The target is elongation factor Ts from Verrucomicrobiota, or possibly one domain of it.

Target sequence: MSSITKEDVVNLREKTGAGLIDCKRALADSNGDMEEAISLLRKKGVASAAKKAGRDAGEGIIAQHLNADRSKGILVEVNCETDFVAKNEDFIAFSREVAQDLLGNPEIDLESKRTEQVAKIGENIRISRSESLAPSGNGVVESYVHTGAKVAVLIAISTESVLSEESNSKVLSLAKDLCMHIAATSPVCVSRDDIPSELVEKEKEIALAQAEGKPAQAIEKIVQGKLEKYFSTSCLLEQPFVKDPDHVIRDLLSSLGNEIGAEIGVERFIRFQVGEDS

Starting minibinder sequence: MRRRRRRDRQFEIFQEIILELLSQGGISERALVPLLRDAQGDDFLAFFLRELAAEWRRRRRRRR

Predicted complex (target, then binder):
């Protein structure tokens, strides 16, 4: 009968993150062999992860990663069951590692890393979605993650030419402001020409219903006015900038482009919020 | 129940980001809280942007 010390149990817990009862049992089952006890706990963790995989995991965070030259970036939603886990340092670190791994290799298999985290944390964990961005030509990416990481934005700025270091710094500063603006205002798209036709038709139907009972001559003007209001809140380029609301976003881009001597624009953005369907 | 919790969370996130963003621009939290309080309901974004523009213009007039 091997004697299992308190120090052995503490050491195993430190190496595996397992609870004290499980560590005592694993050491007992392995006759005090530390490596075998670790293996037993890993096997149990895989079985526990499979058992937990059906649990609802509606909490979590959005993780981001940008490569060093800001030529591409990614957002990833990583979910867990409770907001307590979403704030856990190990969960956050795992989520950031997932973002970095996926940007470097979109085909990477993360299942082993996921099941190890489920074993350590004791909640179901899902890597629910990811999306990367890169400008199609000259340009940069920038991102913003709101405190608590429940909302994040990734933006791709196109530039007409390769910019000087000074001009690039100004573009990145505006890009950060735009990410924060997008995080707050949740626009549907960049320009009104990009809005899916089905959404425009739905808004048109709503506007027509709201104009019911008006003279036929007035209906077209009323509907168009309601559509212009919809575009001014739904299209990034037509939104008033929250930091300078006398100007719409398109004006900011034009003004900076004139200042630096090169056209710039928003090519795309991604906004992820934990728990949103996309 | 899930829709109510998501709406409350959406509005809370909006308020937090707006307060963070606008504090960088020199509009105090005291000036923003009434605007955020009044910007409730289904069309809160359109209302908030309109009232924010009006508040910004009032601040420009006071500087004269």
């Amino acid at each position: 009968m091997s004697s299992i010390t308190k120090e052995d149990v503490v050491n195993l817990r430190e190496k595996t993150g397992a609870g004290l009862i499980d560590c005592k049992r694993a050491l007992a089952d392995s006759n005090g062999d530390m490596e075998e006890a670790i293996s037993l706990l890993r096997k149990k963790g895989v079985a526990s992860a499979a058992k937990k995989a059906g649990r609802d995991a509606g909490e979590g965070i959005i993780a981001q990663h940008l490569n060093a030259d800001r030529s591409k970036g990614i957002l990833v939603e990583v979910n867990c069951e409770t907001d307590f886990v979403a704030k856990n340092e190990d969960f956050i670190a795992f989520s950031r590692e997932v973002a970095q791994d996926l940007l470097g290799n979109p085909e990477i298999d993360l299942e082993s890393k996921r099941t190890e985290q489920v074993a350590k944390i004791g909640e179901n964990i899902r890597i629910s979605r990811s999306e990367s961005l890169a400008p199609s030509g000259n340009g940069v990416v920038e991102s913003y993650v709101h405190t608590g990481a429940k909302v994040a934005v990734l933006i791709a700025i196109s530039t007409e030419s390769v910019l000087s270091e000074e001009s690039n710094s100004k573009v990145l500063s505006l890009a950060k402001d735009l990410c924060m603006h997008i995080a707050a205002t949740s626009p549907v798209c960049v320009s009104r020409d990009d809005i899916p036709s089905e959404l425009v038709e739905k808004e048109k139907e709503i506007a027509l219903a709201q104009a019911e009972g008006k003279p036929a001559q007035a209906i077209e003007k009323i509907v168009q006015g309601k559509l212009e209001k919809y575009f001014s809140t739904s299209c990034l380029l037509e939104q008033p900038f929250v930091k300078d609301p006398d100007h719409v976003i398109r004006d900011l881009l034009s003004s900076l482009g004139n200042e630096i001597g090169a056209e710039i624009g928003v090519e795309r953005f991604i906004r992820f919020q934990v728990g949103e369907d996309s | 129940m899930r829709r109510r919790r998501r709406r409350d969370r959406q509005f809370e996130i909006f308020q937090e980001i707006i307060l963070e963003l606008l504090s960088q621009g020199g509009i105090s939290e005291r000036a923003l809280v009434p605007l955020l309080r009044d910007a409730q309901g289904d069309d809160f974004l359109a209302f908030f942007l309109r009232e924010l523009a009006a508040e910004w213009r009032r601040r420009r007039r006071r500087r004269r």

All structures and binding outcomes described here came from computation, and none was measured.

The first variant, I13V/I17A/L45M/R60N, ranked far worse than the starting design, which remained the reference. In the binder's first helix, I13 had rested against target V151 and Q273, and I17 against target H146, A183 and A184. In its third helix, L45 had met target T185, and R60 had formed a salt bridge with target D246. The variant could not be placed reliably. Smaller side chains and a lost charge may all have contributed.

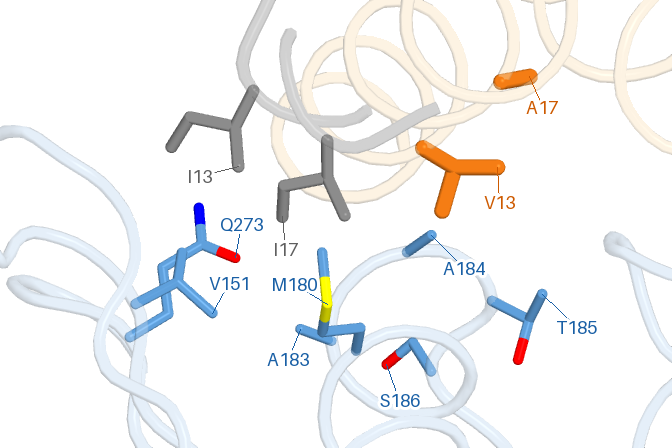
I17A and I13V are overlaid on the earlier pose near target V151, A183, A184 and Q273, with old side chains gray, new ones orange and target residues blue. Only one of the repeated predictions is pictured each time, with dashes for its possible hydrogen bonds; the text follows the consensus of the predictions, so the two can differ.

I17V/L21Y/D38L was predicted to bind worse than the reference. Binder L21, in the first helix, had lain against target M180, V242 and K243, while D38, in the second, had no lasting partner. The modelled pose was too uncertain to show where the new side chains went.

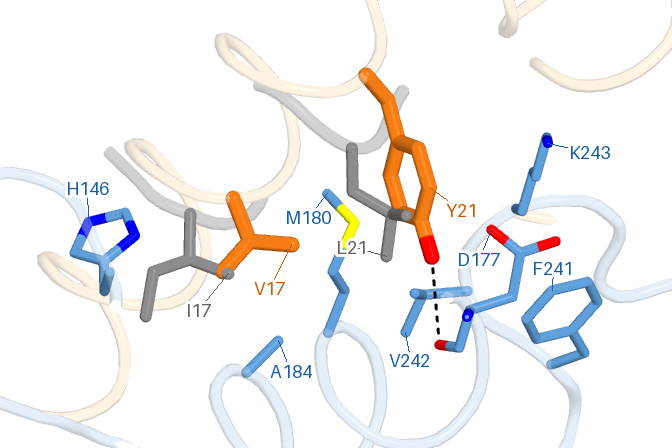
L21Y and I17V are shown with target H146, M180, V242 and K243.

L21Y/D38L also ranked worse, again without a dependable pose. The loss therefore did not require I17V. Either the bulkier tyrosine or the exchange of an acid for leucine could have been responsible.

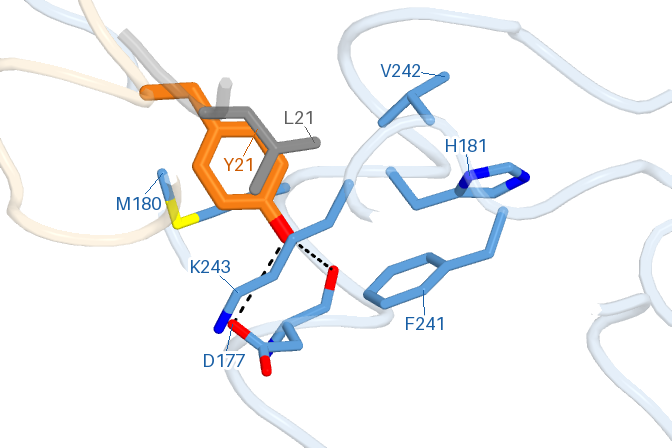
L21Y is shown with target D177, M180, V242 and K243.

For I17V/L22M, predicted binding was about unchanged, and the reference stayed. The binder adopted a different pose, in which V17 touched target H146 and V151 instead of reaching A183 and A184. Binder M22 lacked the contacts that leucine had made with target V242 and K243. The new arrangement apparently offset these losses.

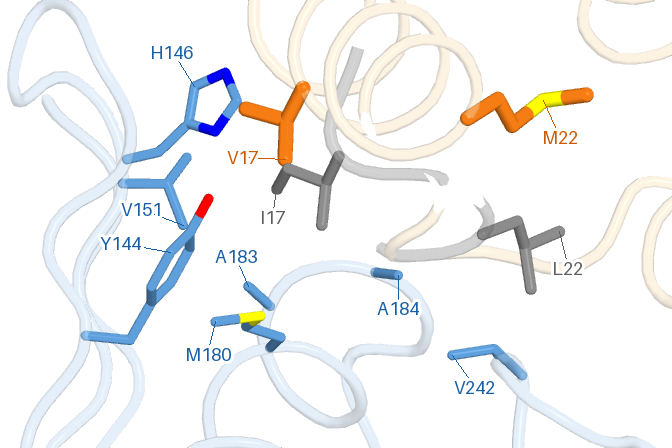
I17V and L22M are shown with target H146, V151, A184 and V242.

P34R/L35H was expected to be a stronger binder and became the reference. Neither position, both in the binder's second helix, had previously held a steady contact. Now R34 lay against target P245, hydrogen-bonded to its backbone and formed a salt bridge with target D246. H35 rested on target V242 and hydrogen-bonded to its backbone.

The pose shifted, bringing binder A31 onto target P245, while binder I18, L21 and L45 lost contact with target A184, V242 and T185, respectively. A loop with available backbone groups and an acidic side chain suits hydrogen-bond donors and positive charge, which plausibly explains the gain. Removing proline may also have steadied the helix.

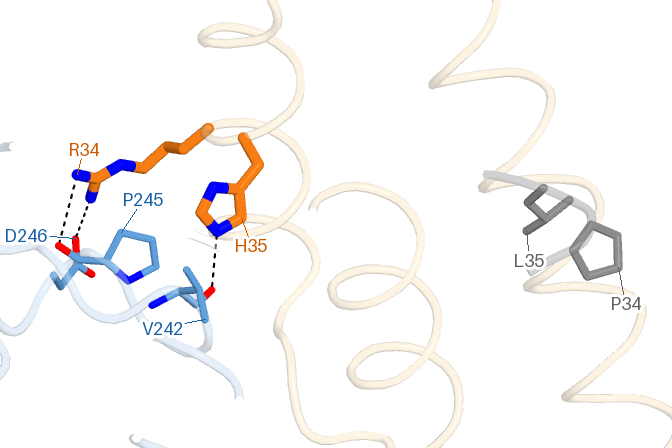
P34R and L35H are shown with target V242, P245 and D246, with the old binder overlaid on the new pose.

E20Y/I27E/R30H was computed to be strongly unfavorable and gave no trustworthy pose. Binder E20 had hydrogen-bonded to target Y144 and touched M180. I27, in the binder's loop, had leaned on target K243, and R30, in the second helix, had paired with target D246. Histidine is shorter than arginine and mostly neutral, so losing that salt bridge was one possible cause.

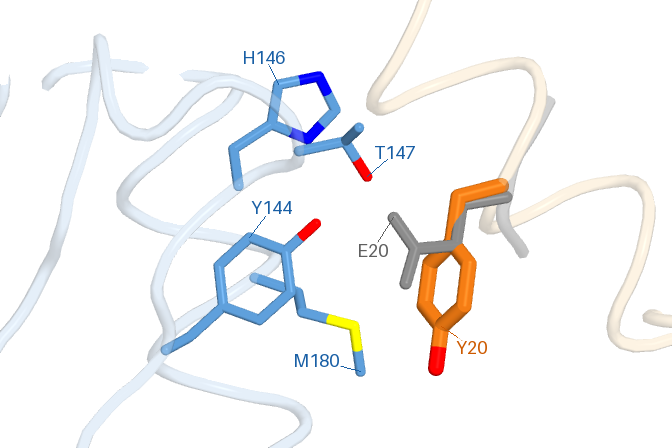
E20Y is shown with target Y144, H146, T147 and M180.

With Q10S/L21I, the design was expected to be a weaker binder. In the first helix, Q10 had hydrogen-bonded to target E276, but the shorter serine found no regular partner. Binder I21 retained leucine's contacts with target M180 and K243. The contacts thus pointed to lost reach at position 10, although that edit was not tested alone.

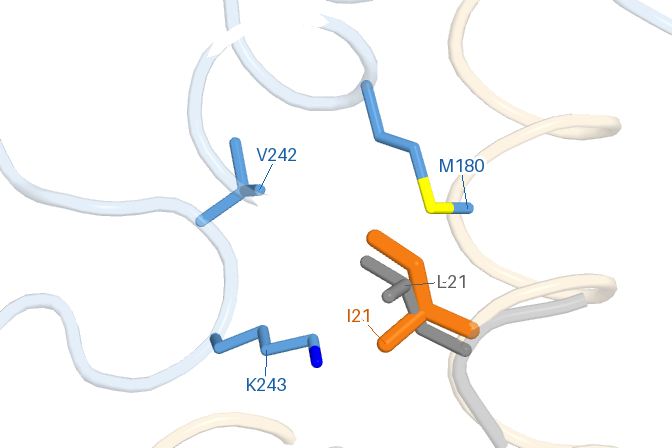
L21I is shown with target M180, V242 and K243.

F14L/A31L ranked far below the reference, and its placement was uncertain. Binder F14, in the first helix, had covered target A184, and A31 had sat against target P245. Leucine may have supplied too little surface at the first site, too much bulk at the second, or both.

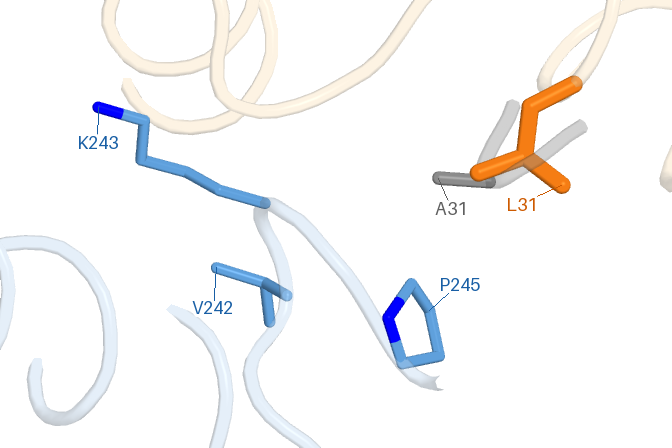
A31L is overlaid on the earlier pose beside target V242, K243 and P245.

I17W/G26Q/A31W was predicted to bind much worse. Binder I17 had fitted among target H146, M180, A183 and A184, and the loop residue G26 had only grazed target K243. No reliable pose emerged. Tryptophans at positions 17 and 31, both already in contact with the target, may have held the surfaces apart.

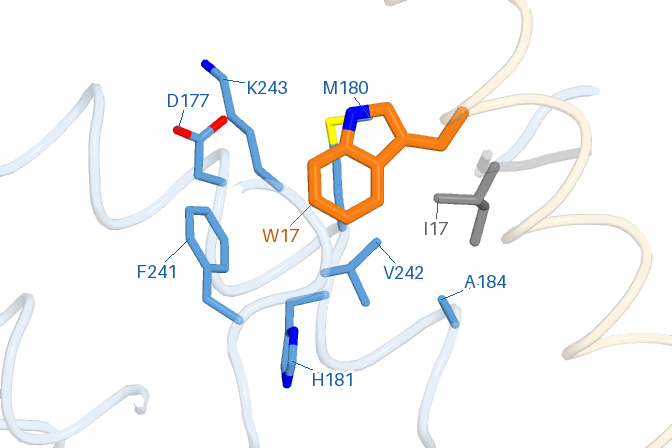
I17W is shown with target M180, H181, A184 and V242.

R6N/L21F ranked about level with the reference and was not retained. Binder R6, in the first helix, gave up its salt bridge with target E276, and asparagine merely brushed target Q273. F21 added target V242 to leucine's contacts with M180 and K243. Elsewhere, binder Q10 gained hydrogen bonds to target R271 and the A184 backbone, and binder L32 reached target P245. However, binder H35 let go of V242, and R34 no longer lay against P245. Gains and losses seemed to cancel.

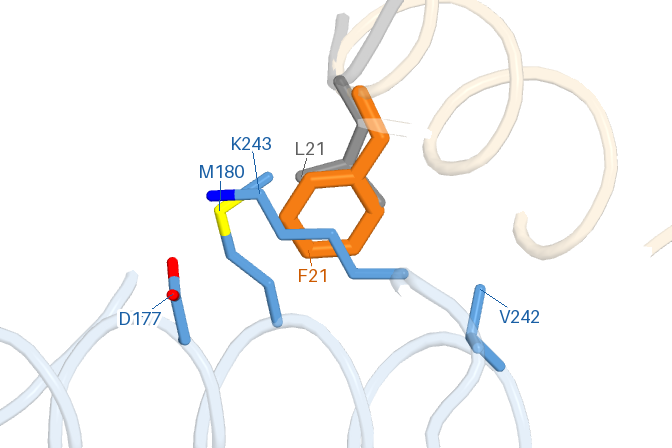
L21F is shown with target D177, M180, V242 and K243.

I18L/G26E was computed to be favorable and was carried forward as the reference. Binder position 18 remained in marginal contact with target V242. E26, in contrast to glycine, lay along target K243 and formed a salt bridge with it. This charge pairing was the likelier source of the gain, which came despite binder E20 losing contact with target M180.

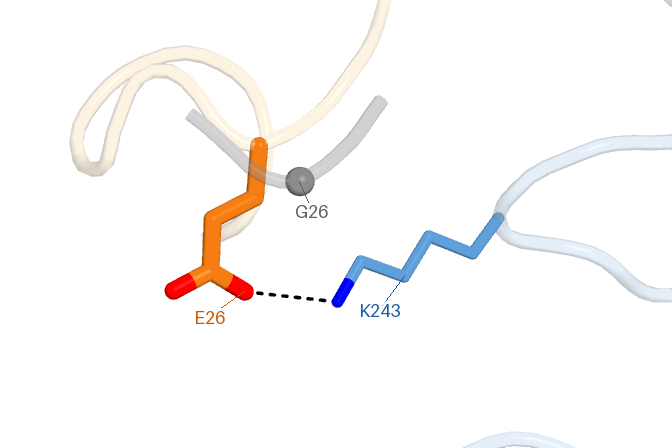
G26E is shown with target K243.

I17V/E20I/L21Y was predicted to bind better and became the next reference. Binder V17 kept target M180 and A184 but gave up A183, which binder I13 now reached. E20 had only skimmed target Y144, H146 and T147, whereas I20 set a nonpolar side chain against M180. Y21 preserved contact with target M180 and K243 and extended to D177, forming a hydrogen bond. Binder E16 also settled against target H146, although binder E26 came close to the like-charged D177.

Hydrophobic cover for the methionine, with a hydroxyl for the nearby acid, could account for the improvement. L21Y had earlier appeared in variants that ranked worse, but those carried D38L and preceded the shift in pose, so its value may depend on its surroundings.

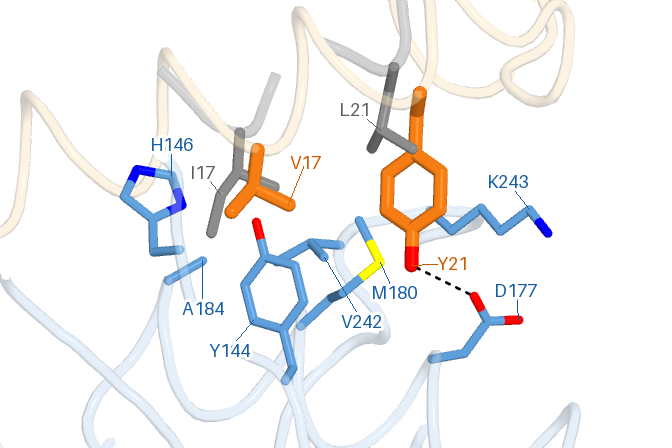
I17V and L21Y are shown with target D177, M180, A184 and K243.

V17A/R34E was expected to be a far weaker binder and could not be positioned with confidence. Alanine shortened the side chain that had met target M180 and A184. Glutamate put a negative charge where binder R34 had paired with target D246. Poorer packing and repulsion were both plausible causes.

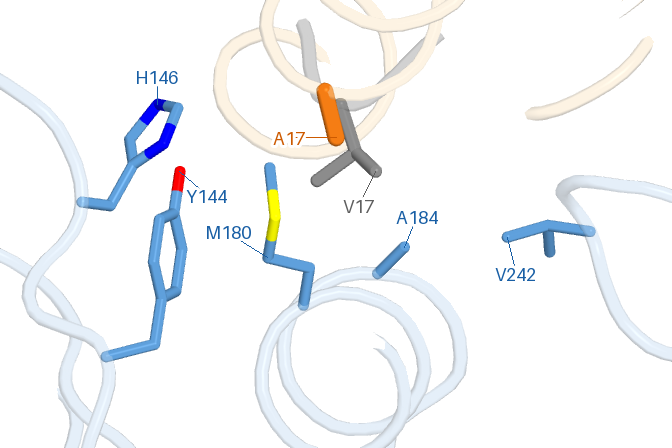
V17A is shown with target H146, M180, A184 and V242.

F14V/D38S ranked much worse than the reference. Binder F14 had spanned target A184 and V242, but valine reached only A184, and binder V17 lost its own contact with that alanine. Position 38 gave up just a faint touch on target P245. The missing ring seemed the more probable cause, consistent with the earlier result for the variant containing F14L.

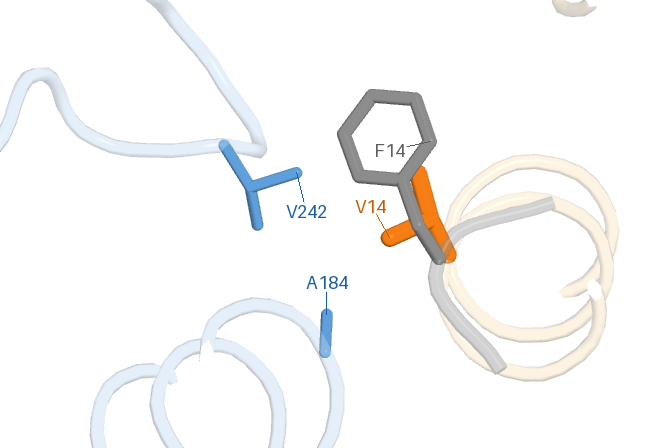
F14V is shown with target A184 and V242.

I13W/V17I/R30K left predicted binding essentially the same, so the reference was kept. Binder W13 retained target H146 and V151 and gained K150 and Q273, while losing A183. I17 regained target H146 and A183, and K30 preserved the salt bridge to target D246. Binder E16 no longer lay against H146. The larger hydrophobic side chains were accommodated without evident benefit.

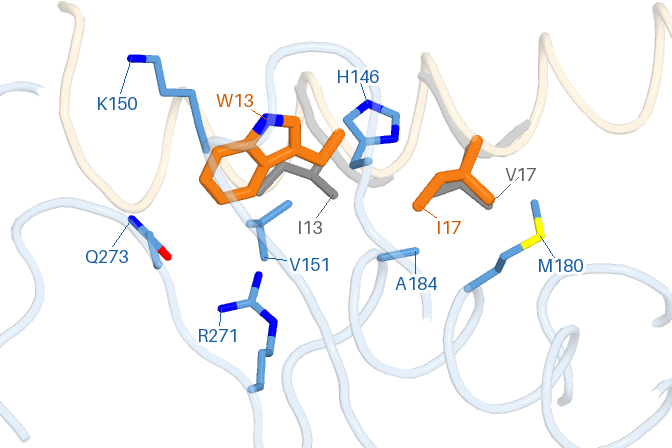
I13W and V17I are shown with target H146, K150, V151, M180 and Q273.

R9E/Q24R/I27L/L36Q ranked better and replaced the reference. In the binder's first helix, E9 hydrogen-bonded to target Q273, which arginine had scarcely met, and R24 gained a glancing contact with target M180. In the loop, L27 stayed lightly against target K243 but no longer brushed V242. Binder position 36 had no steady partner before or after. The hydrogen bond was the clearest addition, though the contacts did not establish which edit mattered.

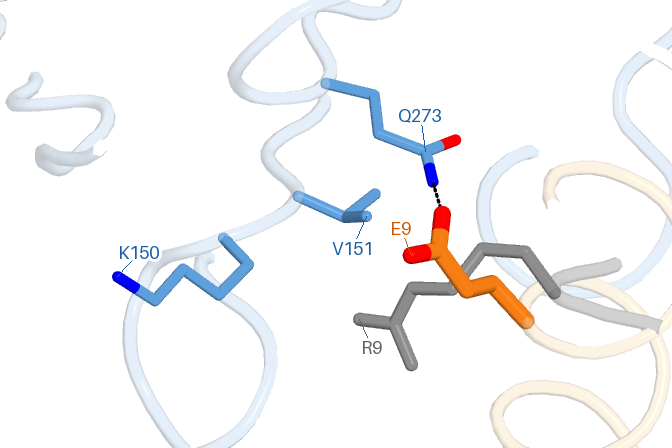
R9E is shown with target K150, V151 and Q273.

This last variant was the best overall and was predicted to bind far better than the starting design, with a confidently modelled interface. It carried R9E/I17V/I18L/E20I/L21Y/Q24R/G26E/I27L/P34R/L35H/L36Q.

Final sequence: MRRRRRRDEQFEIFQEVLLIYLSRGELSERALVRHQRDAQGDDFLAFFLRELAAEWRRRRRRRR

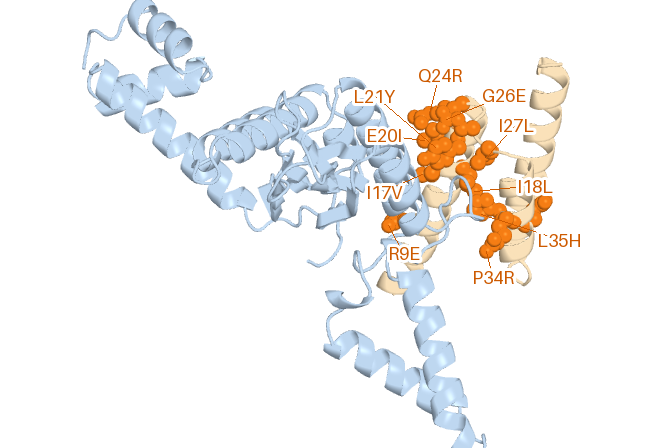
The final complex is shown with the target pale blue, the binder pale orange and side chains that differ from the start as orange spheres.

For this target, the predictions favor a nonpolar face on the binder's first helix covering target V151, M180, A183 and A184. That means a hydrophobic side chain at binder position 13, phenylalanine at 14, valine or isoleucine at 17, and isoleucine at 20. In the final setting, tyrosine at 21 reaches target D177. Further back along the helix, binder E9 and Q10 provide hydrogen bonds to target Q273, R271 and the A183 and A184 backbone, while R2 and R6 pair with target D277 and E276.

At the target loop from V242 to D246, the predictions favor matched charges: an acid at binder position 26 for K243, and bases at 30 and 34 for D246, with histidine at 35 bonding to the V242 backbone. They argue against shrinking binder positions 10 or 14, placing alanine or tryptophan at 17, enlarging A31, or removing the positive charges facing D246. Because edits always came in combination, each of these preferences remains an inference.